# Reading a nanobody interface on a Hafnia DUF6973 protein

The target is a DUF6973 domain-containing protein from Hafnia, shown here as a sequence that may be only one domain of it. The nanobody covers a patch near the start of the target's chain, built from parts of helices and the loops beside them. The patch is mixed: greasy side chains sit next to small ones, with acidic and basic residues close by. A binder here has to offer both oily contact and well-placed polar groups.

The structures are computed models, and each effect described below comes from comparing how a structure predictor rated the interfaces, not from a laboratory measurement.

Target sequence: MGLLQQFDMLSESEKLFVASNPYSAPVIRFSADEATQKTIQIFGHNGHNDMSDAFRHCYFAALLSRDLGYYDALDYLNAHERFPNNPREEKRMDMANNYVGADIGQTQRPNHELAELCLKAAQGGRLVHF

Starting nanobody: EVQLVESGGGLVQPGGSLRLSCAASGSISNILAMAWYRQAPGKGRELVAGITDRGSTKYADSVKGRFTISRDNAKNTLYLQMNSLRPEDTAVYYCAFLIFDEERDEIIHYWGQGTLVTVSS

In silico complex, binder last:
């Protein structure tokens, strides 16, 4: 389930981010869809709190960091993780993976190279999952 | 097509107050958030304050404690109360409405034409 397929479920913080950054919505939508599709392609599923989830967060963050800039990407990712009833440990895990992805995105590589770097990060134990 | 019309700008002395209003023409549904931006001469456009459909707010650090954003949901009207104005607040102020267009499955920004605020002795 991609982020942009549920615009009516945006958190208050996400609404304020998009209002503050008028060009970000198309980038966020394309990046979320791309991250989900790549995750399914690599892992055969789009899981919750498992390695596929860790990869998806890393790759989504990498795409955003490349296309919006590192700090704006982190601002959005923080807003995204503030949705109601997000368990504290899951939020910490997701943000840890988001930080790894945001760093990878600064390499300014094409999609497939960013995905490879995020997959290597997952396989090398740099990402957090349950 | 929705048009946003700002009003309430003008010349004011430092320390003074102004209240900006932004009214939408036409029928608007699915408002997610509304915001005020400003653009000073020679600078880029910056966020001043935003407010969501549920009332959550955000302020630029430079205006916290001096400016208050509010809205009238029944009239689709956005307000900005500006107190303790400073010369550096001089700018053209723009309102923006953030709308979810269900038919297109897109977020759309509508922009006003701007209202000038000059803070000068």
């Amino acid at each position: 389930m991609g982020l942009l397929q549920q615009f009516d479920m945006l958190s208050e913080s996400e609404k304020l981010f998009v209002a503050s950054n008028p060009y970000s919505a198309p980038v966020i939508r394309f990046s979320a869809d791309e991250a989900t599709q790549k995750t399914i392609q690599i892992f055969g599923h789009n899981g919750h709190n498992d390695m596929s989830d860790a990869f998806r967060h890393c790759y989504f963050a990498a795409l955003l960091s490349r296309d919006l800039g590192y700090y704006d990407a982190l601002d959005y990712l923080n807003a995204h993780e503030r949705f109601p009833n997000n368990p504290r440990e899951e939020k910490r895990m997701d943000m840890a993976n988001n930080y790894v992805g945001a760093d990878i995105g600064q390499t300014q590589r094409p999609n497939h190279e960013l995905a490879e770097l995020c997959l290597k990060a997952a396989q090398g134990g740099r990402l957090v999952h349950f | 097509e929705v048009q946003l019309v700002e009003s309430g700008g003008g010349l004011v002395q430092p320390g003074g107050s102004l209240r900006l209003s932004c009214a939408a023409s036409g029928s608007i549904s699915n408002i997610l958030a509304m915001a005020w931006y400003r653009q000073a001469p020679g600078k880029g456009r910056e966020l001043v304050a935003g407010i969501t459909d549920r009332g959550s707010t955000k302020y630029a650090d430079s205006v916290k404690g001096r400016f208050t954003i509010s809205r009238d949901n029944a009239k689709n009207t956005l307000y900005l109360q500006m107190n303790s104005l400073r010369p550096e607040d001089t700018a053209v102020y723009y309102c923006a409405f953030l709308i979810f267009d269900e038919e297109r499955d897109e977020i759309i920004h509508y922009w006003g034409q701007g209202t000038l605020v000059t803070v000068s002795s």

Residues are numbered sequentially along each chain, so the nanobody numbers do not follow an antibody scheme. In the starting model, the binder's CDR2 faced the target's first helix: Thr52 and Ser56 hydrogen-bonded to Glu12, Asp53 formed a salt bridge with Lys15, and Lys58 lay along Leu16. CDR1 contributed Leu32, against Lys15. From CDR3, Leu98 met Val18 and Ala19, Ile107 met Phe7, and His109 sat by Pro22. Framework residues Tyr37, Leu47 and Trp111 filled in around Ser20 and Pro22.

## CDR2 and the two ends of CDR3

The first candidate carried K58W, in CDR2. Predicted affinity fell sharply, and the starting design remained the parent. Lys58 had rested on the target's Leu16. The model gave no reliable placement for Trp58, so its contacts cannot explain the fall; the much greater bulk of tryptophan may have been hard to fit at this spot.

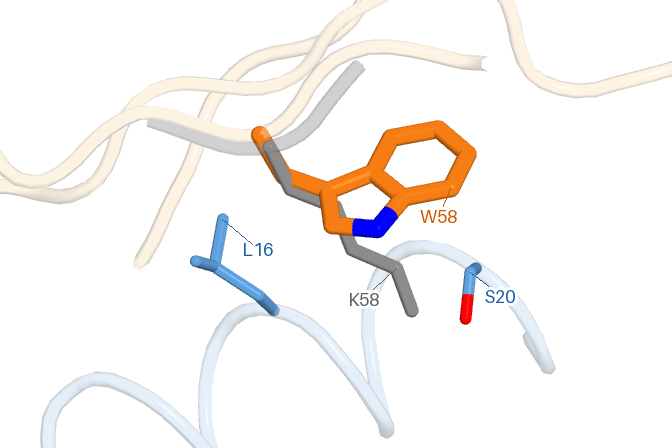
K58W, with the old lysine in gray, the new tryptophan in orange, and the target's Leu16 and Ser20 in blue. Only one of the repeated predictions is pictured each time, with dashes for its possible hydrogen bonds; only those that persist from model to model count as bonds in the text.

The second candidate combined D53E in CDR2 with H109W in CDR3. The pair was predicted to be severely damaging, so the parent stayed in place. Asp53 had paired with the target's Lys15 while sitting near the like-charged Glu12, and His109 had hydrogen-bonded to the backbone of Val18 and touched Pro22. Neither new side chain was placed with confidence. Glutamate keeps the negative charge but is longer, which may have upset a crowded charged spot, though the pair does not show which mutation did the harm.

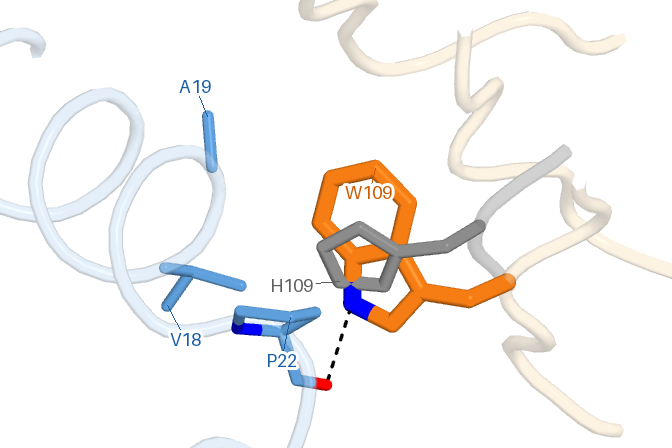
H109W beside the target's Val18, Ala19 and Pro22.

Next came T57I in CDR2 with F100V and D105E in CDR3. Together they were predicted to weaken binding, and the parent was kept. In the parent, Thr57 only grazed Leu16, Phe100 had no lasting contact with the target, and Asp105 was just within reach of Leu4 and Arg29. The candidate's interface was not modelled reliably, and such light starting contacts do not explain the loss or assign it to one mutation.

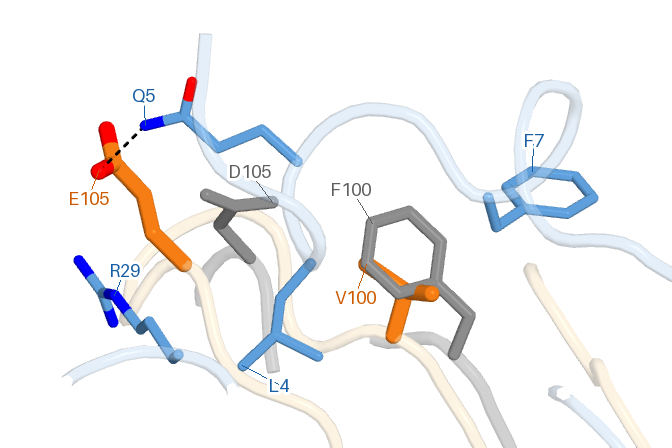
D105E and F100V near the target's Leu4, Gln5, Phe7 and Arg29.

## The greasy end of CDR3

I107L changed one CDR3 residue. It brought a clear predicted gain, and this candidate became the new parent. Ile107 had touched Phe7 of the target; Leu107 kept that contact and also met Val18 and Ala25. The two side chains are equally greasy and equal in size, so the likely benefit is leucine's different shape, which seems to suit this oily pocket better.

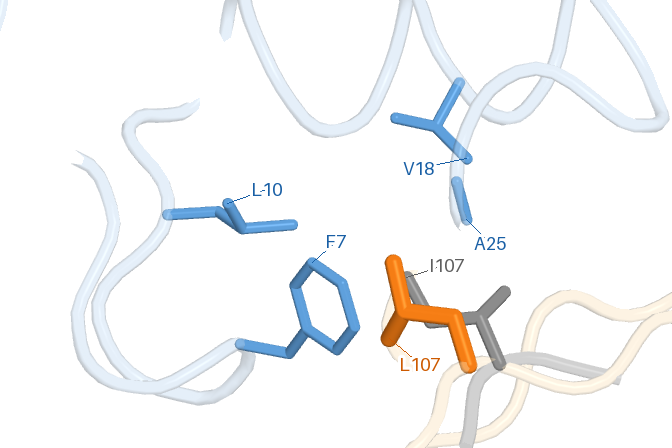
I107L among the target's Phe7, Leu10, Val18 and Ala25.

The next candidate paired E106L with H109W, both in CDR3. Predicted affinity fell, and the I107L design stayed the parent. Glu106 had brushed Phe7, while Leu106 brushed Arg29 instead. Trp109 held on to Val18 and Pro22, added Ala19, and exchanged His109's hydrogen bond to the backbone of Val18 for one to the backbone of Pro22. Meanwhile Leu107 lost its contact with Val18. One possible reading is that the large tryptophan crowded its neighbors, but the two mutations were not separated.

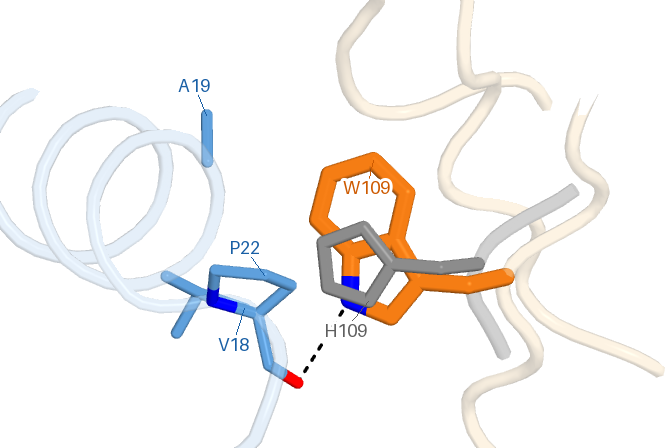
H109W against the target's Val18, Ala19 and Pro22, in the candidate that also carried E106L.

R104K, also in CDR3, was predicted to be tolerated, with essentially no change, and the parent was not replaced. Neither Arg104 nor Lys104 had a steady contact with the target. Both are long and positively charged, so a neutral result is what one would expect from a like-for-like swap away from the interface.

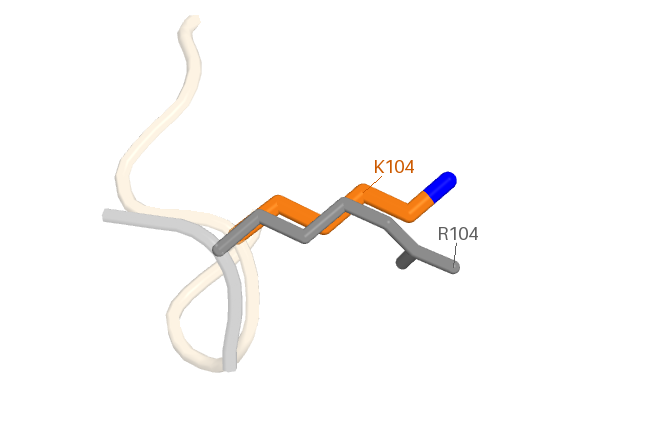
R104K, with no target residue close enough to be drawn.

## CDR1, Arg29 and the Ala19 edge

L32Q, in CDR1, also left predicted affinity about where it was, so the parent carried on. Leu32 had lain against the target's Lys15, and Gln32 did the same. The stem of a lysine is oily and its tip is polar, which may be why either kind of side chain was accepted.

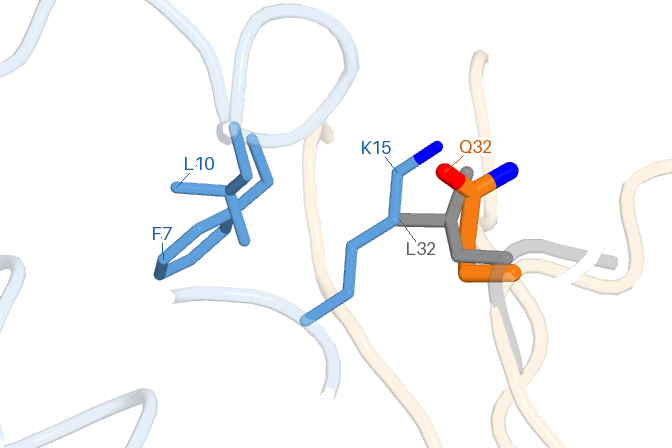
L32Q near the target's Phe7, Leu10 and Lys15.

T57M in CDR2 was then joined with D105V in CDR3. A large predicted loss followed, and the parent was retained. Position 57 merely skimmed Leu16 both before and after. At position 105 the change was much greater: Asp105 had made a salt bridge with the target's Arg29, and its backbone had hydrogen-bonded to the same residue, whereas Val105 only brushed Leu4. Valine has no charge to offer an arginine, a plausible cause of the loss, although T57M was not ruled out.

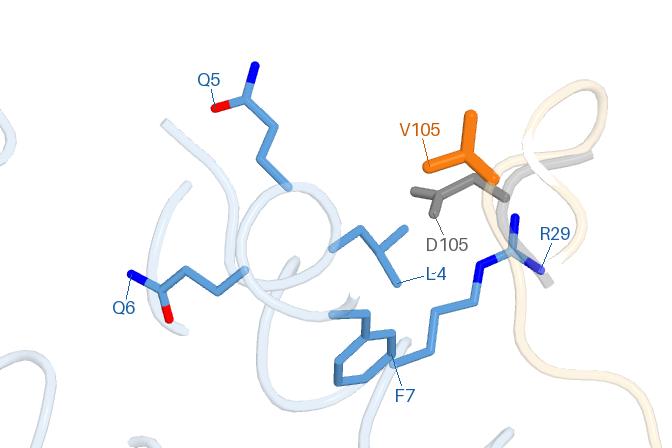
D105V beside the target's Leu4, Gln5, Gln6, Phe7 and Arg29.

The following candidate held three mutations: G50A in CDR2, with E106L and H109W in CDR3. It was predicted to strengthen binding and became the new parent. Ala50 added a light touch on Ala19 to the one Gly50 already had on Leu16. Leu106 grazed Phe7, as Glu106 had. Trp109 rested on Ala19 and Pro22 and hydrogen-bonded to the backbone of Pro22, replacing His109's bond to Val18. Asp105 now reached Gln6, while framework Trp111 let go of Pro22. E106L and H109W had lowered the prediction on this same parent without G50A, so the alanine made the difference in this setting. Its small methyl group may have helped settle the neighboring surfaces, but its own contacts were too slight to prove that.

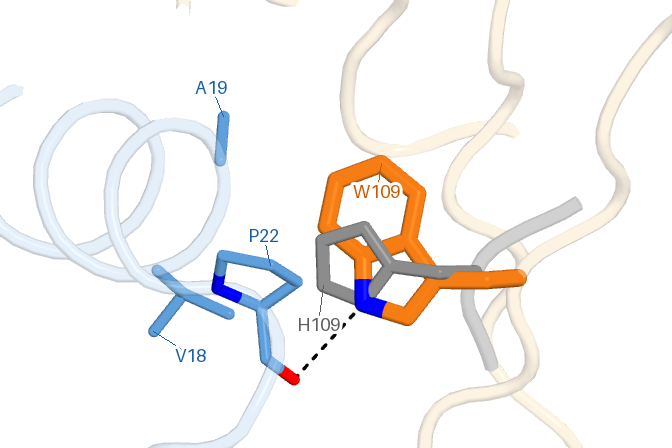
H109W against the target's Val18, Ala19 and Pro22, in the candidate that also carried G50A and E106L.

## The first helix, from Thr52 to CDR1

T52V in CDR2 was tried together with L98E in CDR3. Predicted binding weakened severely, and the parent stood. Thr52 had hydrogen-bonded to the target's Glu12 and lain against Lys15 and Leu16, while Leu98 had covered the greasy Val18. The model could not place either replacement with confidence. Valine cannot make a side-chain hydrogen bond, and glutamate puts a charge where an oily group had been; either could have contributed, and the pair leaves their shares unknown.

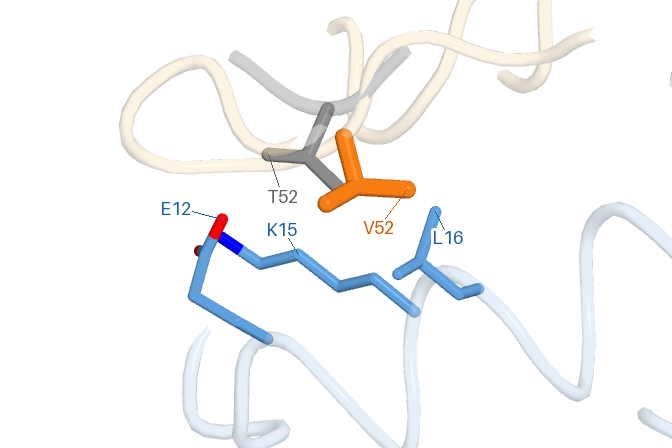
T52V near the target's Glu12, Lys15 and Leu16, with the variant laid onto the earlier design's pose.

A33L, in CDR1, was tested alone. It was predicted to be damaging, and the parent was kept. Ala33 had barely met Ala19 of the target, whereas Leu33 lay firmly against it, and framework Leu47 joined in. Elsewhere, though, Leu98 lost Val18, and Asp105 lost both Gln6 and its hydrogen bond to the backbone of Phe7. The larger side chain probably gained its own contact at the expense of better ones.

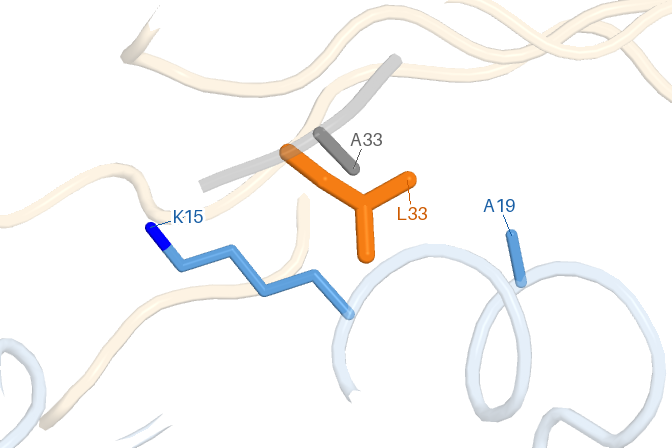
A33L beside the target's Lys15 and Ala19.

L32M in CDR1 came with F100L in CDR3. This candidate showed a predicted gain and became the parent. Met32 kept Leu32's contact with Lys15 and added Leu10. Leu100 stayed against Asp8 but gave up the contact Phe100 had made with Phe7. Methionine's long, flexible, greasy side chain suits reaching a leucine, which may account for part of the gain; the contribution of F100L cannot be separated.

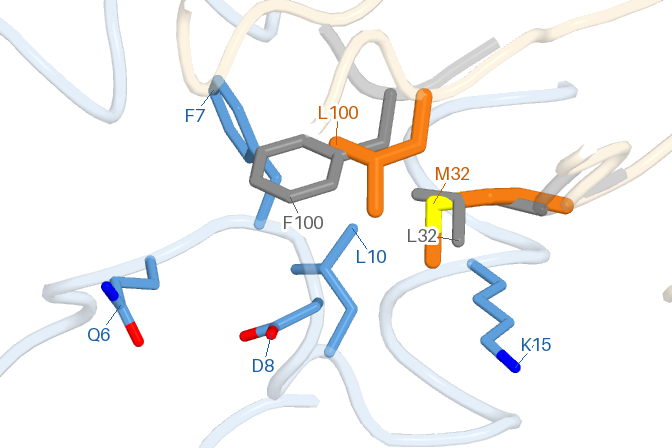
L32M and F100L among the target's Gln6, Phe7, Asp8, Leu10 and Lys15.

## Around Arg29 and along CDR2

A50G in CDR2 was combined with D105G and L106E in CDR3. Predicted affinity dropped steeply, leaving the parent unchanged. Asp105 had touched Gln6, hydrogen-bonded to the backbone of Phe7 and paired with Arg29; Gly105 kept only a hydrogen bond from its own backbone to Arg29. Gly50 lost the light touch on Ala19, Glu106 lost Phe7, and Met32 lost Leu10. The missing aspartate side chain is the most visible change, but three mutations came at once.

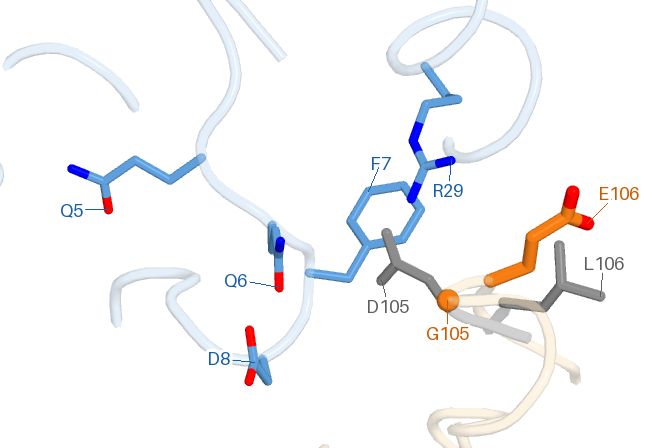
D105G and L106E near the target's Gln5, Gln6, Phe7, Asp8 and Arg29.

D105I changed that CDR3 position by itself. A large predicted loss resulted, and the parent remained. Ile105 kept a backbone hydrogen bond to Arg29, but the salt bridge, the touch on Gln6 and the side-chain hydrogen bond to Phe7's backbone all disappeared. Arg104 gained a salt bridge with the target's Asp8, which did not make up for it. The likely reason is simple: isoleucine is greasy and uncharged, and cannot replace aspartate's polar contacts.

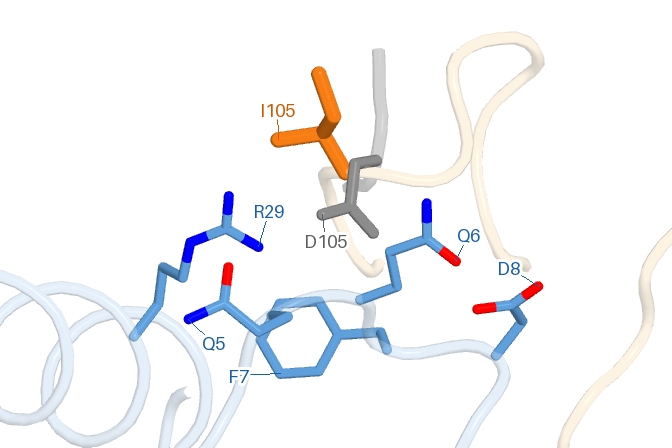
D105I beside the target's Gln5, Gln6, Phe7, Asp8 and Arg29.

T57I, in CDR2, then appeared with L107E, in CDR3. The pair was expected to reduce affinity, and the parent was not displaced. Ile57 skimmed Leu16 just as Thr57 had. Glu107 stayed near Ala25 and formed a salt bridge with Arg29, but it left Phe7, and Asp105 lost its contacts with Gln6, Phe7 and Arg29. A second acid near Arg29 may simply have competed with the first, though T57I was not tested apart.

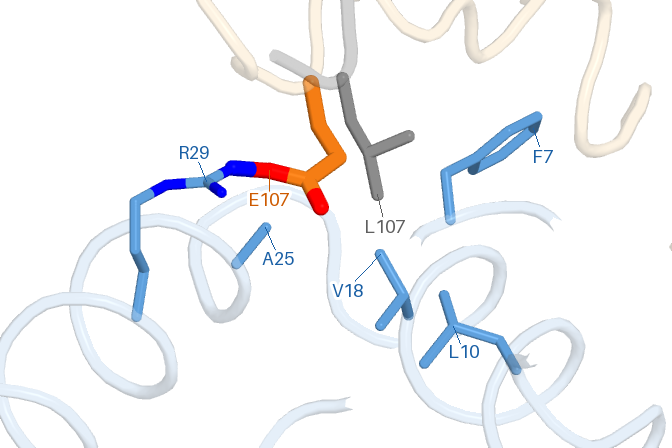
L107E among the target's Phe7, Leu10, Val18, Ala25 and Arg29.

T52V returned, this time with L100K and L106W in CDR3. The combination was predicted to be highly damaging, and the parent held. Val52 still lay against Lys15 and Leu16 but lost Thr52's hydrogen bond and contact with Glu12. Lys100 remained by Asp8, Trp106 moved from Phe7 to Arg29, and Lys58 lost Leu16, while Asp53 gained closer contact with Lys15. The lost hydrogen bond is a reasonable suspect, but not an isolated one.

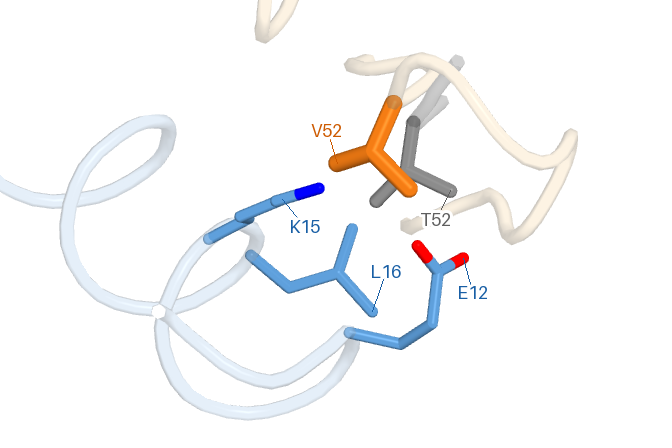
T52V beside the target's Glu12, Lys15 and Leu16.

## The design that remained

The overall best was the parent that already carried L32M, G50A, F100L, E106L, I107L and H109W. Compared with the starting nanobody, it showed a large predicted gain.

Final nanobody: EVQLVESGGGLVQPGGSLRLSCAASGSISNIMAMAWYRQAPGKGRELVAAITDRGSTKYADSVKGRFTISRDNAKNTLYLQMNSLRPEDTAVYYCAFLILDEERDLLIWYWGQGTLVTVSS

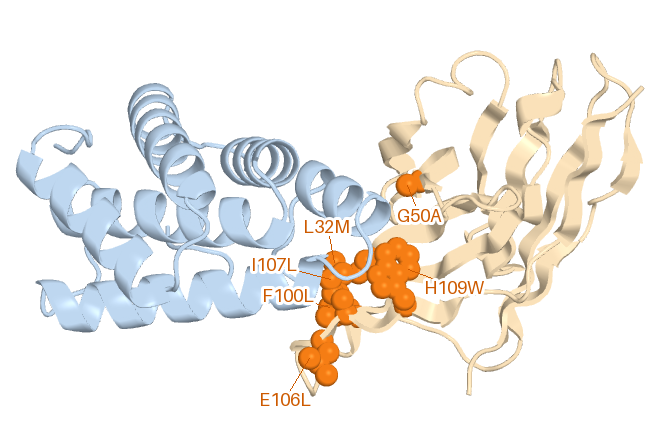
The whole final complex, with the target in pale blue, the binder in pale orange, and the side chains that differ from the start as orange spheres.

## What this target wants from a binder

The predictions favor a polar anchor at each side of the interface. In CDR3, Asp105 is the clearest: isoleucine alone brought a large predicted loss, and every other replacement there also sat in a losing candidate. A short acid that can meet Arg29 and the backbone of Phe7 looks best. In CDR2, Thr52 appears valuable for its hydrogen bond to Glu12, since both candidates with valine fell sharply, though always with other mutations present.

Between these anchors, the predictions favor greasy side chains of the right shape. Leucine beat isoleucine at position 107, facing Phe7 and Ala25, and Leu98 covers Val18. Position 32 tolerates glutamine, while methionine there was part of a gain shared with F100L. Tryptophan at 109 can serve the Ala19 and Pro22 edge, but its success was seen only alongside G50A and E106L.

Bulk is the thing to watch. Tryptophan at 58 and leucine at 33 were each predicted to be harmful on their own, so lysine and alanine are the safer choices there. Position 104 accepts either arginine or lysine, and the effects of changing positions 53 and 57 remain unresolved. New contacts are also no guarantee: A33L gained some, and D105I and L107E each came with a new salt bridge, yet all three candidates lost predicted affinity as established contacts gave way.